The binder covered a largely nonpolar surface near the N-terminus of a Uma2 family endonuclease from Phreatobacter, where a helix, short strands and loops presented hydrophobic side chains bordered by charged ones. The binder itself was a 64-residue miniprotein with two helices.

Target sequence: MNVMVTQGAEGLPRRAFTVDDAFRMVETGIISPDERLELIEGEFVPMNAKNNHHQRVQNRLTKLLIRLVPDDLDVGIEPTLQLSETTYVEPDFVIYRDTDAKRLGPDRALLVIEVSDSSLGFDLGRKAALMAKAGITDFWVIDAQKLETTVHRDPGVDRYRSVETLTAASLLVPLATELAAVRFKLADLA

Starting binder sequence: MTEKEKKVARLAEELKEAFLAWLTAYEEVSEQEKNGEATEEDRRELERLTSEFEEAGYFYFSAL

Here is the predicted structure of the unmutated complex.
């Protein structure tokens, strides 16, 4: 067992949690499976409660993605996406190629979509950096209030080299050619 | 139960308690920060509970 020890606030030993630790804690009932948490570089981060803006966009997008994504690809709704040994996220959507792996990894993800309201700064900042580091090629953050989409492409070491914010009237098209049928404007979903 | 099993069960309960205390404090501080009401004392208490949660995790997983 690999033990990672970090220094706590008063110099006491502390251990960064791993993704395996987190799954074990849920499996054993230490953490209720109803708790919505992400693990960010070894630290648990509770996910914010959804409001009506978030739910509306999520519901409308769910219907569209299930209809338009080809049958040979999966539409993950709030799936666990493991980015590293110490980081997992639960984006609102991941479009991916099926896998026998224990956990969904970035090598299978064609498109990751976050629908964001109260966590927009985190989603555009630290989470985007983690997605880039993991090599996620097409990452969208939808501002549920403004109905704007920030599209992140061309991942570098700690950031995306292509970042573009589009309005609700702009046509959203995934990078992956397998997803060419997935074309829409947020204004048409509202 | 073996002595190892008793120790693991105790550490699992301690970890669960530490998690719940941390989560409660995290949610309270997050709400206070949205409102501009969080104090340095509140943030320091959350840091303490974060350390206690991670320490409890360290001891639990080390005992498996």
């Amino acid at each position: 067992m690999n033990v990672m020890v970090t220094q706590g606030a008063e110099g006491l030993p502390r251990r960064a949690f791993t993704v395996d630790d987190a799954f074990r804690m849920v499996e054993t009932g230490i953490i209720s499976p109803d708790e919505r948490l992400e693990l960010i570089e070894g630290e648990f981060v509770p996910m914010n409660a959804k409001n009506n803006h978030h739910q509306r966009v999520q519901n409308r997008l769910t219907k569209l993605l299930i209809r338009l994504v080809p049958d040979d690809l999966d539409v993950g709704i709030e799936p666990t996406l493991q980015l590293s040994e110490t980081t997992y996220v639960e984006p609102d959507f991941v479009i991916y190629r099926d896998t026998d792996a224990k956990r969904l990894g970035p090598d299978r993800a064609l498109l990751v979509i976050e629908v964001s309201d109260s966590s927009l700064g985190f989603d555009l900042g630290r989470k985007a950096a983690l997605m880039a580091k993991a090599g996620i090629t097409d990452f969208w953050v939808i501002d549920a209030q403004k109905l704007e989409t920030t599209v992140h492409r061309d991942p570098g070491v700690d950031r995306y080299r292509s970042v573009e914010t589009l309005t609700a009237a702009s046509l959203l098209v995934p990078l992956a050619t397998e997803l060419a049928a997935v074309r829409f404007k947020l204004a048409d979903l509202a | 139960m073996t002595e190892k099993e008793k120790k693991v069960a105790r550490l699992a309960e301690e970890l669960k308690e530490a998690f719940l205390a941390w989560l409660t404090a995290y949610e309270e501080v997050s709400e206070q920060e949205k409102n501009g009401e969080a104090t340095e004392e509140d943030r320091r208490e959350l840091e303490r509970l974060t350390s206690e949660f991670e320490e409890a995790g360290y001891f639990y997983f080390s005992a498996l």

All structures and binding outcomes were predicted, and none was measured. At the start, binder helix 1 lay across target residues including Ile30, Leu37 and Pro46, while helix 2 covered target Arg14, Phe17 and Met25. Each variant was made from, and compared with, the best design so far, called the working design.

In terms of predicted binding, E54D was an improvement over the starting design. On helix 2, Glu54 had formed a salt bridge with target Arg14 but also lay near the negative charge of target Glu43. The shorter Asp54 only grazed target Arg14, Arg15 and Phe17, so relief of repulsion may have outweighed the lost contacts. The edit was carried forward.

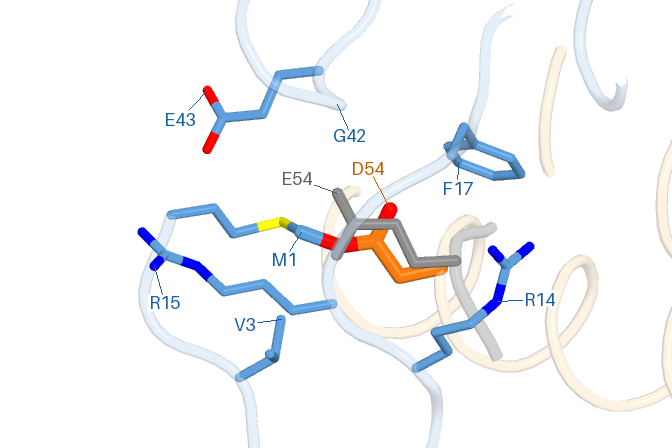
E54D, with the old side chain in gray, the new one in orange and target residues, including Arg14, Arg15, Phe17 and Glu43, in blue. Throughout, dashed lines are the polar contacts of just the one model drawn; only those that persist from model to model count as bonds in the text.

After E27K, the binder was predicted to bind more tightly. Glu27, on helix 1, had made no lasting contact, whereas Lys27 formed a salt bridge with target Glu35. Reversing the charge presumably gave this acidic edge of the site a complementary partner. Lys27 joined Asp54 in the working design.

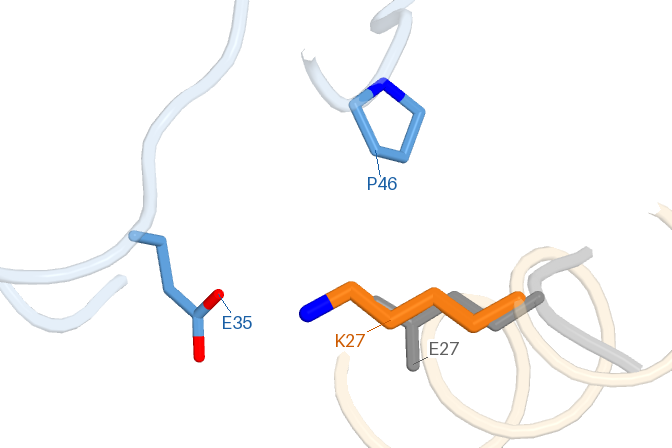
E27K beside target Glu35 and Pro46.

With D54P, the binder was expected to bind much as before. In the model of the current working design, Asp54 packed against target Arg14 and formed a salt bridge with it; Pro54 rested on target Phe17 instead. An acid therefore seemed dispensable here, and even proline, usually awkward in a helix, was tolerated. Asp54 was retained.

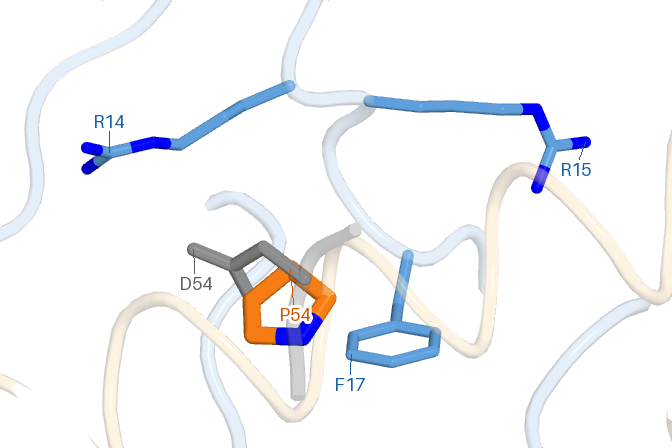
D54P with target Arg14, Arg15 and Phe17.

The helix 1 edit K16F greatly weakened predicted binding. Lys16 had lain against target Ile30, but Phe16 met target Arg15 and Phe17 in a shifted pose. Binder Ala12, Phe19 and Leu64 lost their respective contacts with target Ile30, Glu35 and Arg24. The bulky ring apparently found new partners at the expense of the wider fit, and it was not kept.

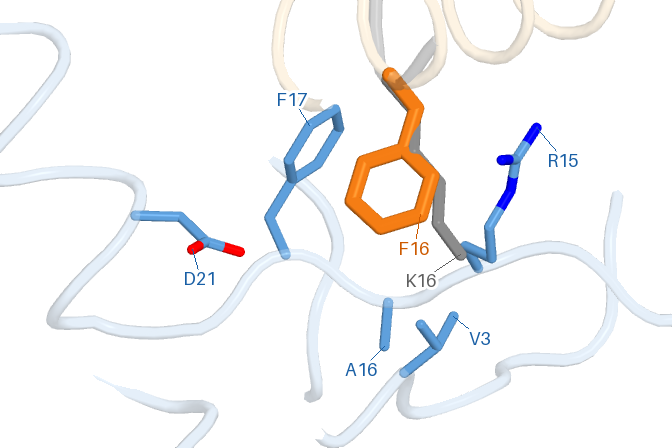
K16F near target Arg15, Phe17 and Asp21, with the old binder superimposed on the new pose.

The interface after Y58F and F61G, both on helix 2, was modelled as less stable. Phe58 touched target Arg15 just as Tyr58 had. Phe61, however, had nestled among target Arg15, Phe17, Asp21, Arg24 and Met25, and glycine held none of these contacts. The pose shifted, and binder Tyr60 reached target Arg24. Loss of the Phe61 ring was the likelier cause, although the edits were not tested separately. Neither was kept.

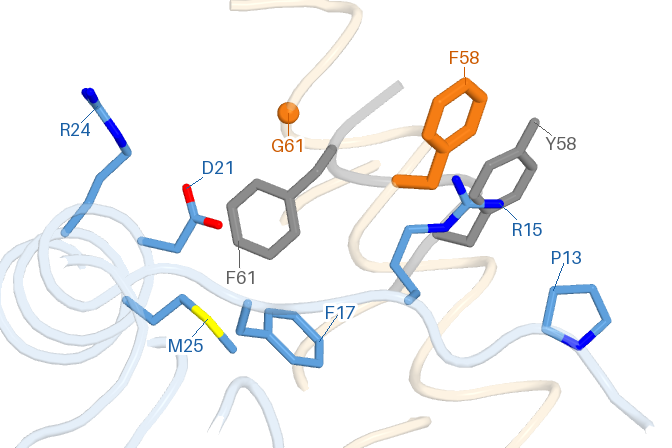
Y58F and F61G with target Arg15, Phe17, Asp21, Arg24 and Met25.

By prediction, F53L together with Y58F made binding little different. On helix 2, the smaller Leu53 still reached target Phe17 but gave up target Met25 and Phe44, while Phe58 stayed against target Arg15. Binder Phe19 exchanged its contact with target Glu35 for one with Phe44, which may have compensated. The working design stayed as it was.

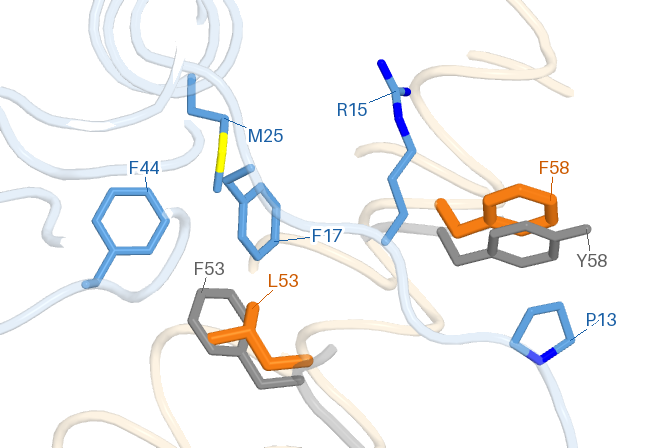
F53L and Y58F with target Arg15, Phe17, Met25 and Phe44.

For computed binding, Y60E with L64S was a large step backward. Tyr60, late in helix 2, had covered target Ile30, and the terminal Leu64 had leaned on target Arg24. The variant could not be placed reliably on the target, so its contacts could not be interpreted. Replacing both side chains with polar ones probably removed useful packing, but their separate effects were unknown. Both edits were discarded.

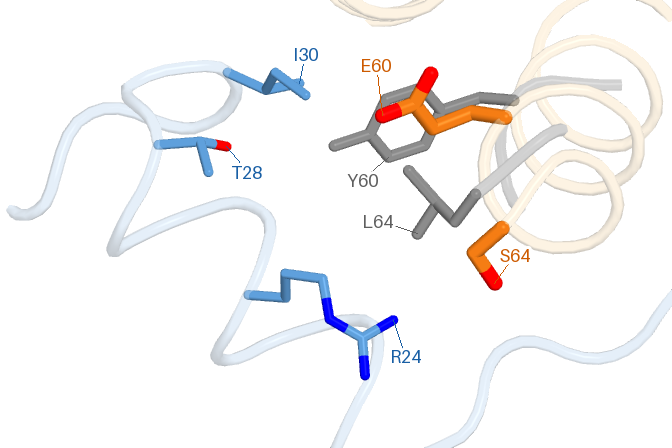
Y60E and L64S with target Arg24, Thr28 and Ile30.

After K16M and L23R on helix 1, the binder was predicted to bind more loosely. Met16 preserved the contact with target Ile30. Leu23 had packed against target Glu35 and Pro46; Arg23 still touched the proline and formed a salt bridge with the glutamate. These contacts did not explain the decline, a reminder that a new salt bridge guarantees no gain. The pair was dropped.

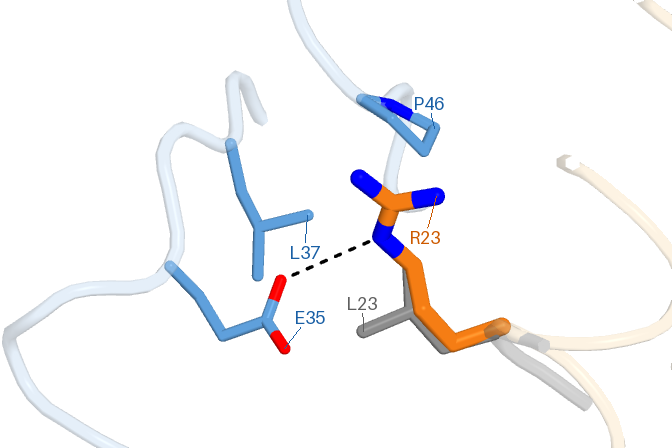
L23R beside target Glu35, Leu37 and Pro46.

With D54T, the modelled binder held the target about as well as before. Thr54 lacked the salt bridge of Asp54 but packed against target Arg14 and Phe17. Meanwhile, binder Glu47 paired with that arginine and touched target Ala9, and binder Thr50 also settled against the arginine. Neighbours on helix 2 thus seemed able to take over the aspartate's role. Asp54 remained.

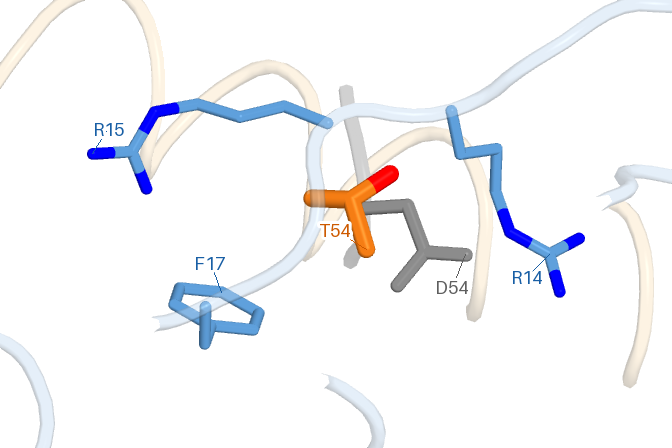
D54T with target Arg14, Arg15 and Phe17.

The edit K34Y, near the end of helix 1, left predicted binding essentially unchanged. Lys34 had no regular partner, whereas Tyr34 formed a hydrogen bond to the backbone of target Ser119 and touched target Leu120. These contacts lay outside the main patch and were perhaps too peripheral to matter. The edit was not adopted.

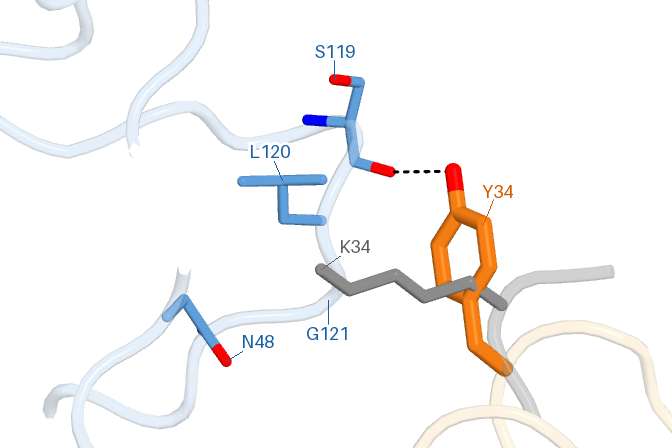
K34Y near target Asn48, Ser119 and Leu120.

The interface after S51L was computed to be about as stable as before. Ser51, on helix 2, had made no consistent contact, and Leu51 lay against target Arg14. Leucine can pack along the hydrocarbon part of an arginine, but this evidently added little. Ser51 was retained.

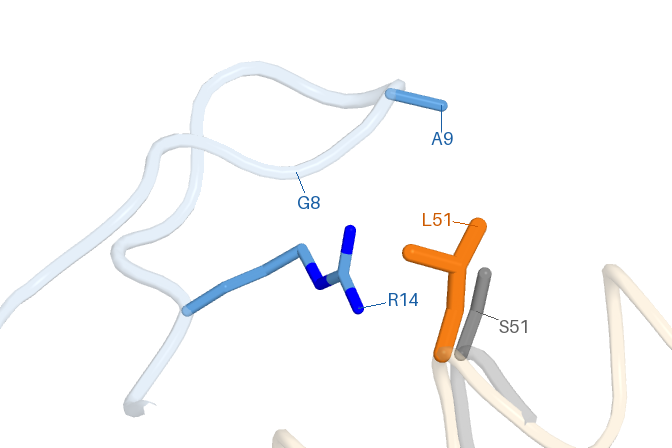
S51L with target Gly8, Ala9 and Arg14.

According to the prediction, D42S made no appreciable difference to binding. Neither Asp42 nor Ser42, early in helix 2, engaged the target, which probably explained why removing the charge mattered so little. The working design kept Asp42.

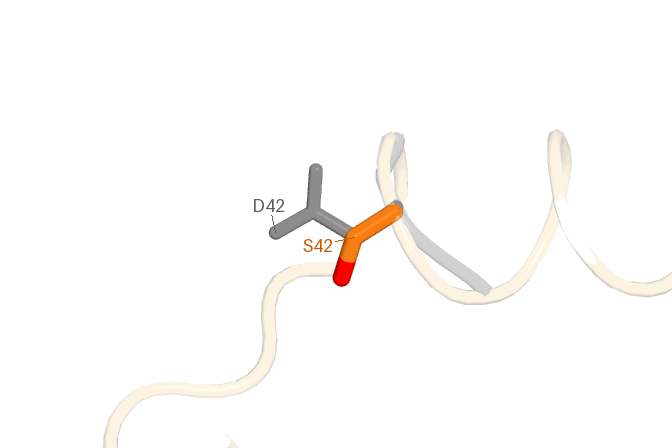
D42S, with no target residue close enough to be drawn.

In terms of predicted binding, W22M was a step back from the working design. The broad indole of Trp22, on helix 1, had rested on target Phe44 and Pro46, while Met22 maintained neither contact. Binder Phe19 also lost target Glu35, and binder Phe61 lost target Arg24. Hydrophobicity alone seemed insufficient here, where a large, flat ring may have helped to seat both helices. Trp22 stayed.

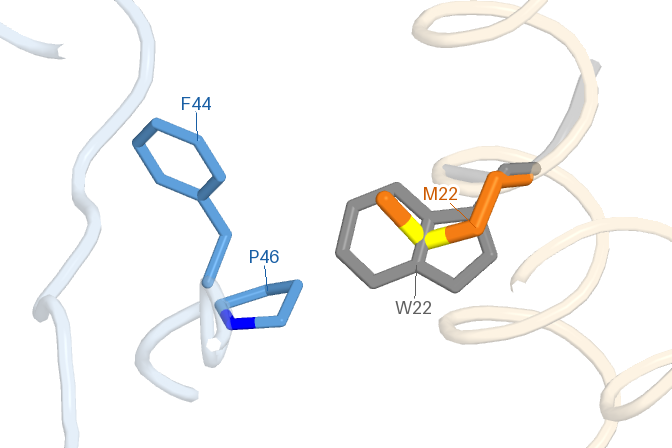
W22M beside target Phe44 and Pro46.

After T50I and F61H on helix 2, the binder was expected to bind less tightly. Thr50 had only brushed target Arg14, and Ile50 found no steady partner. His61 kept target Phe17, Asp21 and Met25 and added a hydrogen bond to the aspartate, but lost target Arg15 and Arg24. The smaller, more polar ring may have filled the site less well, though a cost from Ile50 could not be excluded. Neither edit was retained.

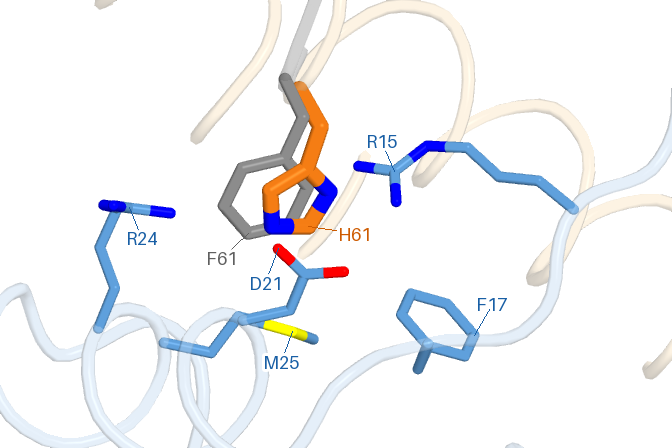
F61H among target Arg15, Phe17, Asp21, Arg24 and Met25.

With K27R and D54H, the binder was predicted to hold the target more strongly. Arg27 preserved the salt bridge to target Glu35. His54 gave up the salt bridge to target Arg14 but packed against target Arg14, Phe17 and Glu43 and formed a hydrogen bond to the backbone of target Arg15. Binder Glu47 now paired with target Arg14, and both touched target Ala9 and hydrogen-bonded to its backbone. Histidine plausibly filled the space without bringing a negative charge, but neither edit could be credited alone. Both entered the working design.

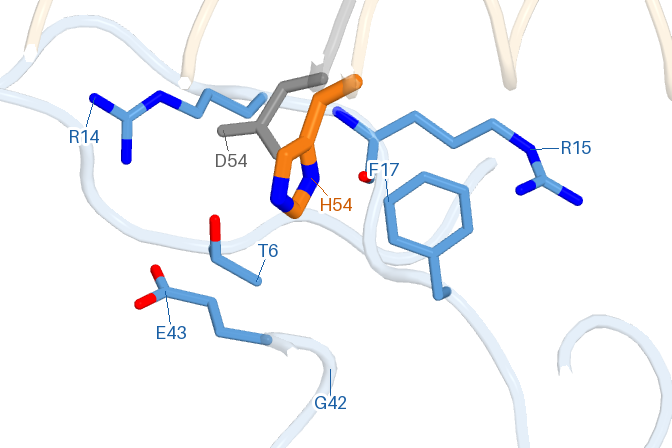
D54H with target Arg14, Arg15, Phe17 and Glu43.

The paired edits S30G and Y60F left computed binding about where it was. Position 30, on helix 1, had no persistent contact with either residue in place. Phe60 covered target Ile30 as Tyr60 had, suggesting that the hydroxyl was dispensable. Binder Leu23 and Leu64 lost their respective contacts with target Glu35 and Arg24 at no evident net cost. The edits were not carried forward.

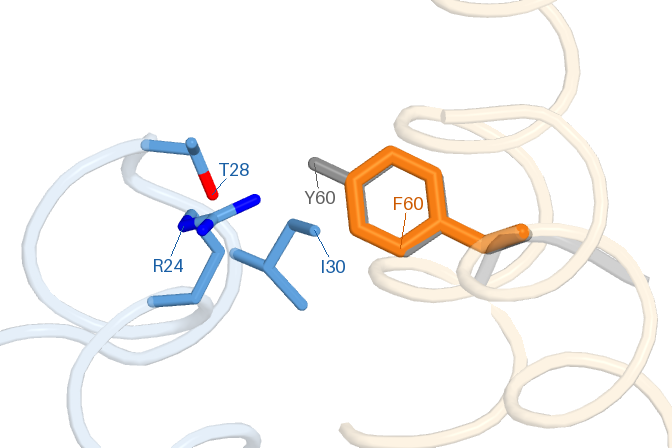
Y60F near target Arg24, Thr28 and Ile30.

The modelled interface after S51Y was about as stable as before. In the current working design, Ser51 formed a hydrogen bond to target Arg14, and Tyr51 packed against that arginine instead. One modest interaction seemed to replace another, and Ser51 was kept.

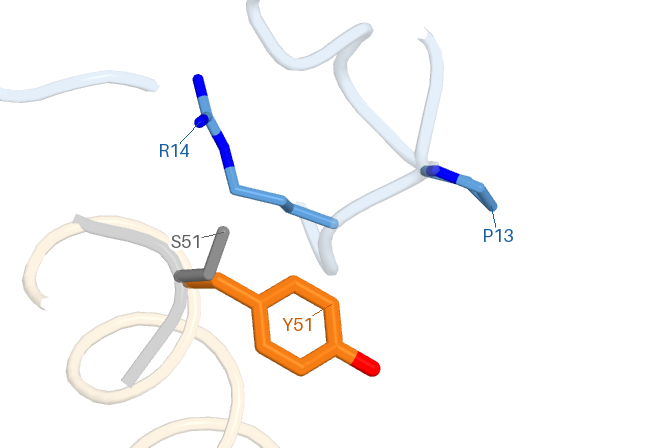
S51Y beside target Pro13 and Arg14.

The best design overall was the variant produced by K27R and D54H, which differed from the start by E27R and E54H. Its predicted binding was far better than that of the starting design, and its interface was modelled with confidence.

Final binder sequence: MTEKEKKVARLAEELKEAFLAWLTAYREVSEQEKNGEATEEDRRELERLTSEFHEAGYFYFSAL

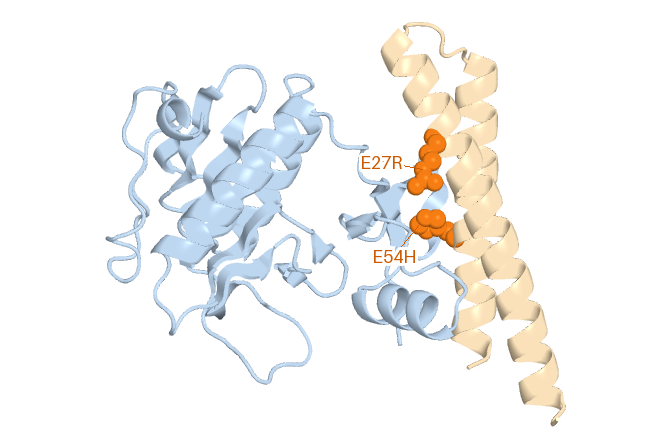
The whole final complex, with the target in pale blue, the binder in pale orange and the changed side chains, Arg27 and His54, as orange spheres.

Taken together, the predictions favored a hydrophobic centre with well-matched polar edges. Large aromatic side chains appeared to carry the centre: binder Trp22 on target Phe44 and Pro46, and binder Phe61 around target Phe17 and Met25. Binder Leu15, Phe19, Leu23 and Phe53 supplied further packing, while Lys16 and an aromatic ring at position 60 covered target Ile30. At the edges, the models preferred a positive side chain at binder position 27, facing target Glu35, and a residue at position 54 that kept negative charge away from target Glu43, with histidine alongside Arg27 faring best.

The predictions argued against glutamate at binder position 54, phenylalanine at 16 and methionine at 22. They also disfavored the combinations that replaced Phe61, made positions 60 and 64 strongly polar, or joined Met16 with Arg23. New contacts from positions 34 and 51 brought no expected gain, so preserving the central packing and suiting the charges around it counted for more than enlarging the interface.